Designing a minibinder against a Tim44-like domain

A binder at this site has to cover exposed aromatic and aliphatic side chains that lie among arginines, burying the greasy surface without stranding the charges. The site is mostly helical, with loops at its edges, and belongs to a Tim44-like domain-containing protein from Mycosphaerellaceae. All structures and binding effects described here come from computation, not from experiment.

Target sequence: MAGKPRQKPQQSISIQQKQAMKKMQASGELLDHVGLLEGTFVPPTGERLPPLFSDPRARWKVVRYQFKSWLGIFQSRLTAYWFVKPRLKLEVGKTPRIAKELYEEMYAAFANGNMAAMSGKVAPGLMRSLNDRIAQRTPNTHLQWKLHKYIGSPECVSYKFAMPEVKGPNTTRTGLMQAVVRIKSQQSLLQVRRQKMRDPATNQQVVAEVPIDRNGKEIQNFDREVEEKKNMKTMVEYFVIERLLIKGQLGSWRAWGTTQEADLAKLLKAEREKKALMSGESATP

Starting binder: MSLEEYKKYREKFKEDAKVLKELLEEAKKEGDDDYPFLKMIYENGKKLYRMAEEIIEMEEKEQ

The binder has 63 residues and two helices, the second supplying most of the interface. Each mutant is built from and compared with the baseline, the best design up to that point.

Met58→Leu is predicted to bind more weakly than the starting design. Near the end of helix 2, either side chain rests against the target's Trp60, and the binder's Asp16 newly reaches the target's Gln7. The contacts do not explain the loss, and Met58 stays.

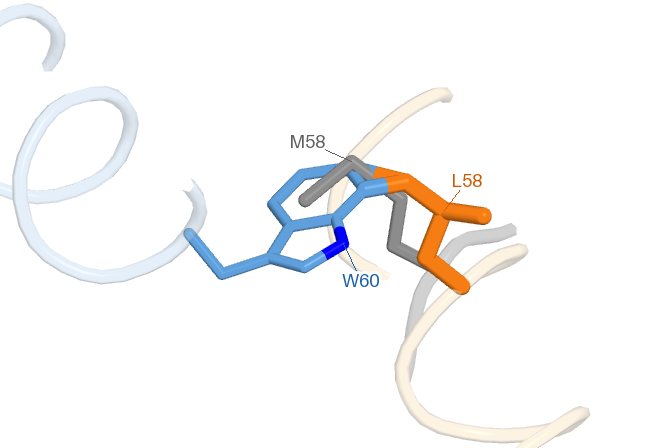
Met58→Leu beside the target's Trp60, with the old side chain gray, the new one orange and target residues blue. In every panel, a dashed line is a polar contact in that particular model; the text counts only contacts that most of the models share.

Glu62→Met leaves predicted binding about the same. Neither residue holds a steady contact from this spot at the binder's C-terminal end. Elsewhere, the target's Arg87 gains a salt bridge to the binder's Asp32 and loses touch with its Phe37. The substitution is not kept.

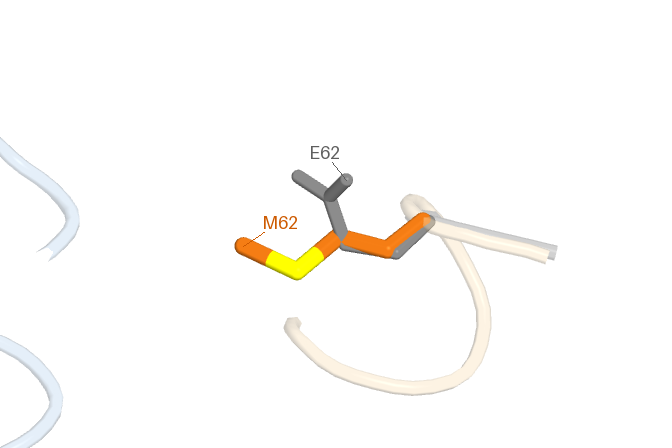
Glu62→Met, with the old binder overlaid on the new pose and no target residue near enough to draw.

With Met51→Phe and Met58→Leu, the binder is predicted to bind much more weakly, and it cannot be placed reliably on the target. Met51, in helix 2, had lain against the target's Gln66 and Phe67. A rigid ring may not fit where flexible methionine does, though Leu58 could share the blame. Both are dropped.

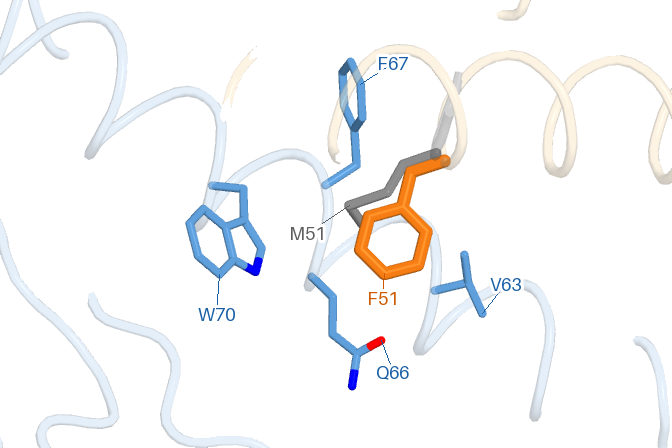
Met51→Phe overlaid on the baseline pose, with the target's Val63, Gln66, Phe67 and Trp70.

Phe37→Lys with Leu48→Val is predicted to bind far more weakly, with no dependable model of the complex. In the baseline, Phe37 sits among the target's Arg77, Tyr81, Arg87 and Leu90, while Leu48 meets Phe67, Trp70, Leu71 and Phe74. Lysine would bring positive charge near arginines, and valine would reach less far into the aromatic cluster. Either could be costly, and neither is kept.

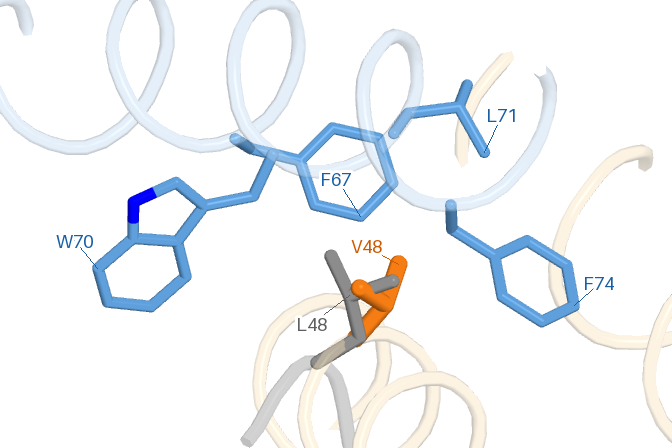
Leu48→Val among the target's Phe67, Trp70, Leu71 and Phe74.

Phe13→Leu and Glu62→Pro together make no real difference to predicted binding. In helix 1, the smaller Leu13 retains the target's Phe67 and Phe74 but loses Leu71, while position 62 still has no steady partner. The binder's Ile41 and Asn44 also shed some aromatic contacts, apparently at little cost. The baseline is unchanged.

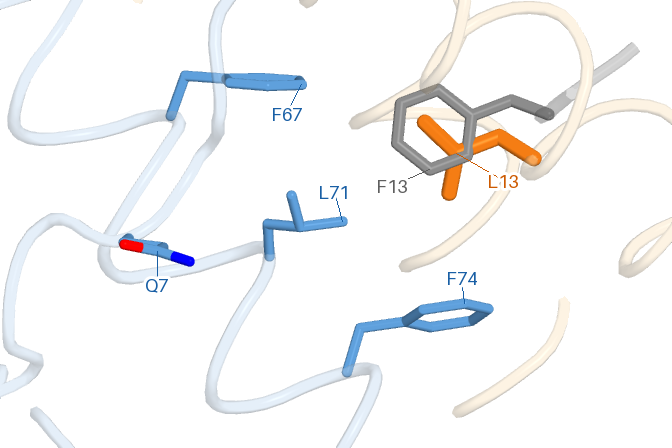
Phe13→Leu with the target's Gln7, Phe67, Leu71 and Phe74.

The mutant combining Phe37→Tyr, Ile41→Phe, Asn44→Asp and Glu62→Met is predicted to bind more tightly. Tyr37 gives up the target's Arg77, keeps Tyr81, Arg87 and Leu90, and hydrogen-bonds to the backbone of Leu88, a loop residue. Phe41 presents a broader surface to isoleucine's former partners, Phe74, Arg77, Leu78 and Tyr81. Asp44 trades asparagine's hydrogen bonds to Arg77 and the Phe74 backbone for a salt bridge with Arg77.

The pose also shifts, and Met62, which made no difference alone, now lies against the target's Arg57 and Trp60. The binder's Leu20, meanwhile, loses the target's Phe74. No single substitution can be credited, and all four enter the baseline.

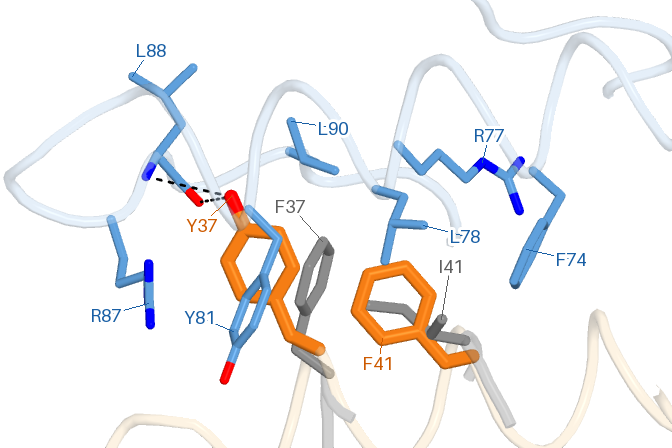
Phe37→Tyr and Ile41→Phe with the target's Phe74, Arg77, Leu78, Tyr81, Arg87, Leu88 and Leu90.

For Lys47→Leu with Met58→Leu, predicted binding is much weaker, and the binder's placement becomes uncertain. Lys47 had lain along the target's Trp70, and Met58 against Trp60. Lysine can lay its long chain on an indole ring while keeping its charge in water, which leucine cannot imitate. That may matter, but the two effects cannot be separated, and the pair is discarded.

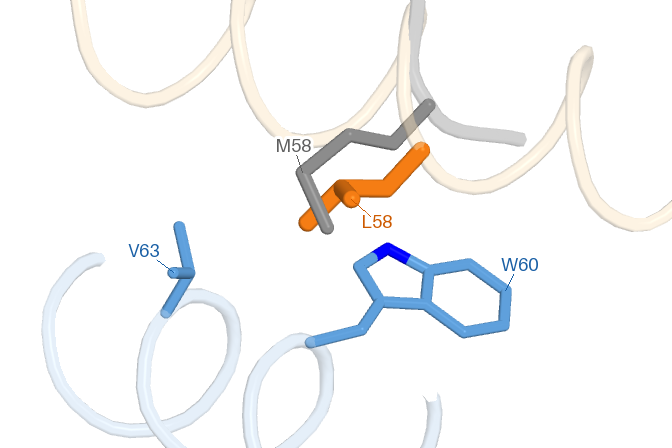
Met58→Leu overlaid on the baseline pose, with the target's Trp60 and Val63.

Leu20→Phe is predicted to bind more tightly. In the baseline, this helix 1 leucine has no steady contact, whereas phenylalanine reaches the target's Pro5 and Phe74. Proline and aromatic rings both pair well with a phenyl group, so the larger side chain probably closes a gap between the target's N-terminal loop and its helix. As the only substitution, Phe20 earns the credit and is carried forward.

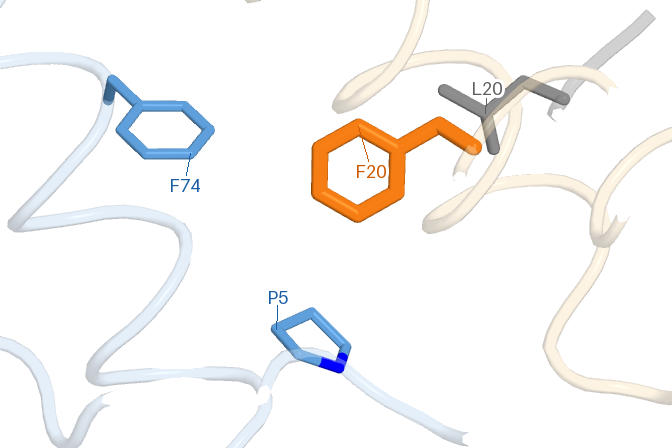
Leu20→Phe with the target's Pro5 and Phe74.

Tyr37→Trp plus Glu54→Met is predicted to bind about as well as the baseline. Trp37 preserves the hydrogen bond to the target's Leu88 backbone and the contacts with Tyr81 and Leu90, picking up Arg77 and Ala80 while losing Arg87. Position 54 only grazes the target's Val63 either way. There appears to be room at 37 for a larger aromatic hydrogen-bond donor, but neither substitution is adopted.

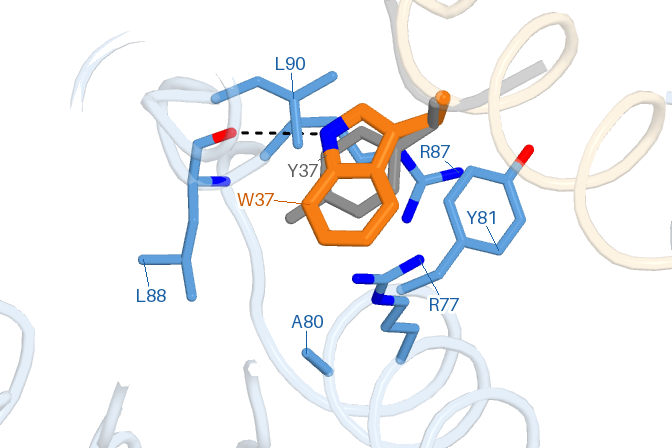
Tyr37→Trp with the target's Arg77, Ala80, Tyr81, Arg87, Leu88 and Leu90.

Ile55→Val with Met58→Leu gives tighter predicted binding. Val55 keeps the target's Val63 and exchanges Phe67 for Arg64, while Leu58 touches Arg59 as well as Trp60. The target's Arg64 loses a salt bridge to the binder's Glu59 but gains a hydrogen bond to its Tyr6. Leu58 alone was unfavorable in the starting design, so its effect may depend on context: perhaps the smaller valine, or the earlier shift in pose, lets this end of helix 2 settle differently. Both join the baseline.

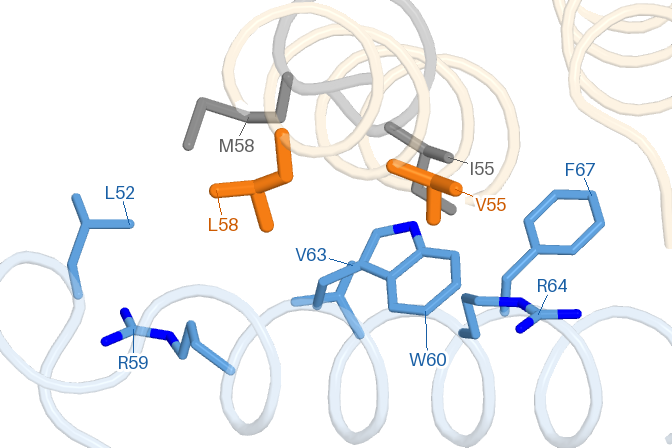
Ile55→Val and Met58→Leu with the target's Leu52, Arg59, Trp60, Val63, Arg64 and Phe67.

Tyr9→Met with Met62→Trp weakens predicted binding sharply. Met9, in helix 1, keeps tyrosine's partners, the target's Phe67 and Leu71. Trp62, however, leaves Arg57 and Trp60 for Pro56, and the binder's Leu58 and Met1 lose Arg59 and Phe67, respectively. The bulky indole may unseat the helix end, though the loss of the ring at 9 could also contribute. Both are rejected.

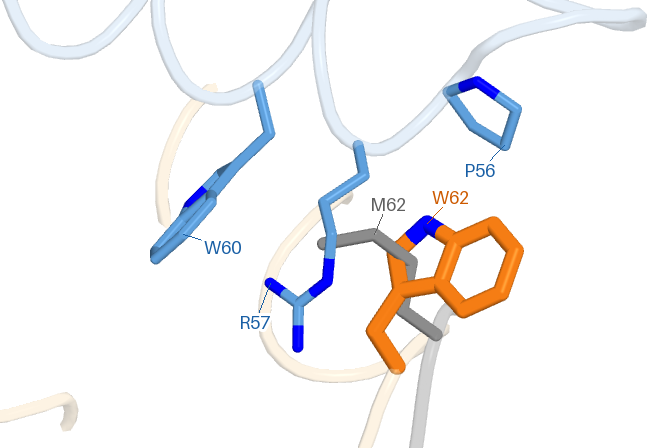
Met62→Trp with the target's Pro56, Arg57 and Trp60.

Ala52→Phe with Met62→Glu is predicted to bind much more weakly, and no trustworthy pose emerges. Ala52, in helix 2, sits against the target's Phe67, probably leaving little room for a ring. Glutamate would also replace methionine's nonpolar contact with the target's Arg57 and Trp60, although earlier designs tolerated it. Crowding at 52 is plausible but not isolated, and the baseline stands.

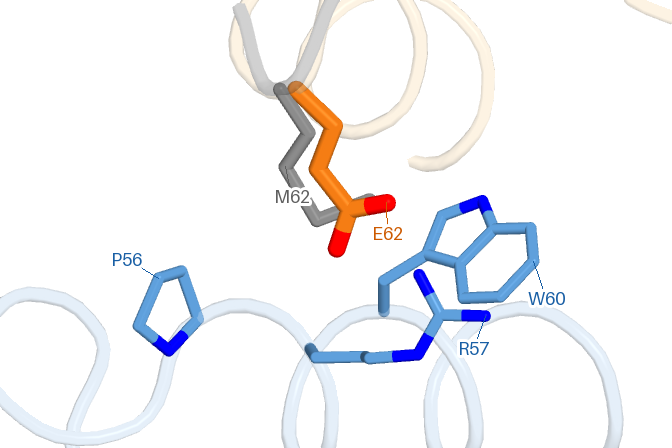
Met62→Glu overlaid on the baseline pose, with the target's Pro56, Arg57 and Trp60.

Tyr37→Val causes a large drop in predicted binding. Valine loses the target's Tyr81, Arg87, Leu88 and Leu90, along with the backbone hydrogen bond, and touches Trp82 instead. The binder's Leu38 and Phe41 also meet Trp82, while its Asp34 lets go of Tyr81. A short branched side chain seems unable to hold the helix against this loop as the aromatic residues do, so Tyr37 stays.

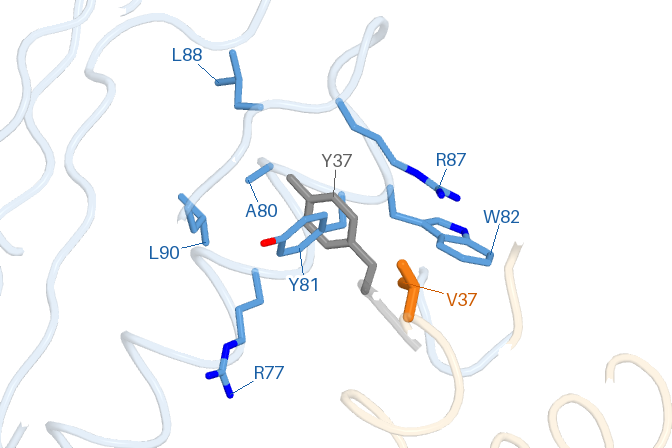
Tyr37→Val with the target's Arg77, Ala80, Tyr81, Trp82, Arg87, Leu88 and Leu90.

Leu48→Arg is predicted to bind far more weakly, leaving the binder without a well-defined position. Leucine had nestled among the target's Phe67, Trp70, Leu71 and Phe74. Arginine would probably bury a long, charged side chain there with no acidic partner. Leu48 is retained.

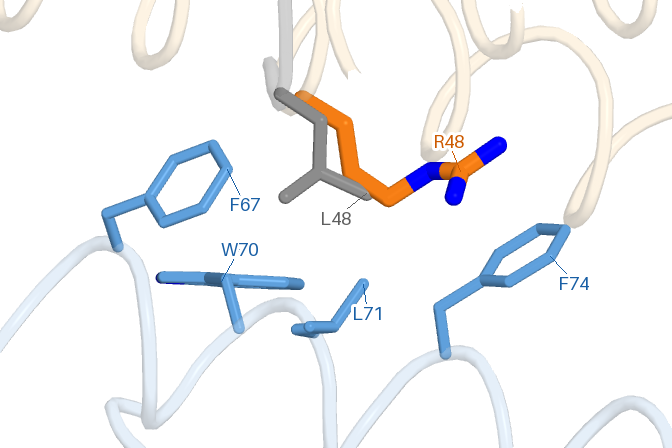
Leu48→Arg among the target's Phe67, Trp70, Leu71 and Phe74.

The best design overall carries Leu20→Phe, Phe37→Tyr, Ile41→Phe, Asn44→Asp, Ile55→Val, Met58→Leu and Glu62→Met. It is predicted to bind much more tightly than the start, with a confidently modelled interface.

Final binder: MSLEEYKKYREKFKEDAKVFKELLEEAKKEGDDDYPYLKMFYEDGKKLYRMAEEVIELEEKMQ

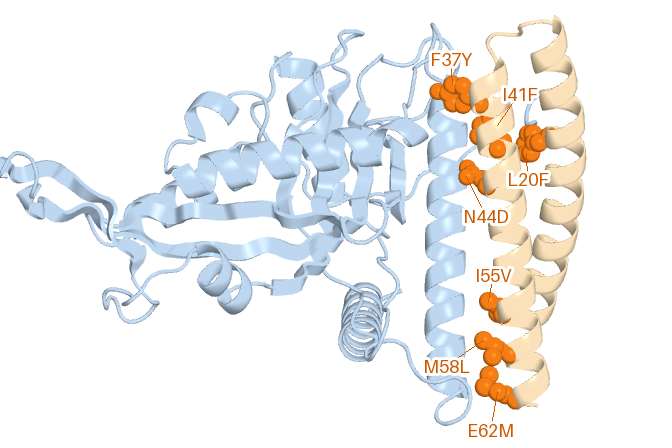
The final complex, with the target pale blue, the binder pale orange and side chains that differ from the start as orange spheres.

The predictions favor a nonpolar center, with leucine at binder position 48 in the target's cluster around Phe67 and Phe74, and phenylalanine at 20 spanning Pro5 and Phe74. Position 37 wants an aromatic residue, with tyrosine or tryptophan able to hydrogen-bond to the target's Leu88 backbone. Phe41 beside the target's Tyr81 and Asp44 paired with its Arg77 are favored as part of a group. Toward the target's Val63 and Trp60, the preferred combination is the modestly sized nonpolar set Val55, Leu58 and Met62.

The clearest things to avoid, by these predictions, are positive charge at binder position 48 and a small side chain at 37. Lysine at 37, valine at 48, leucine at 47, methionine at 9 and bulky rings at 51, 52 or 62 are also suspect, though each appears only alongside another substitution.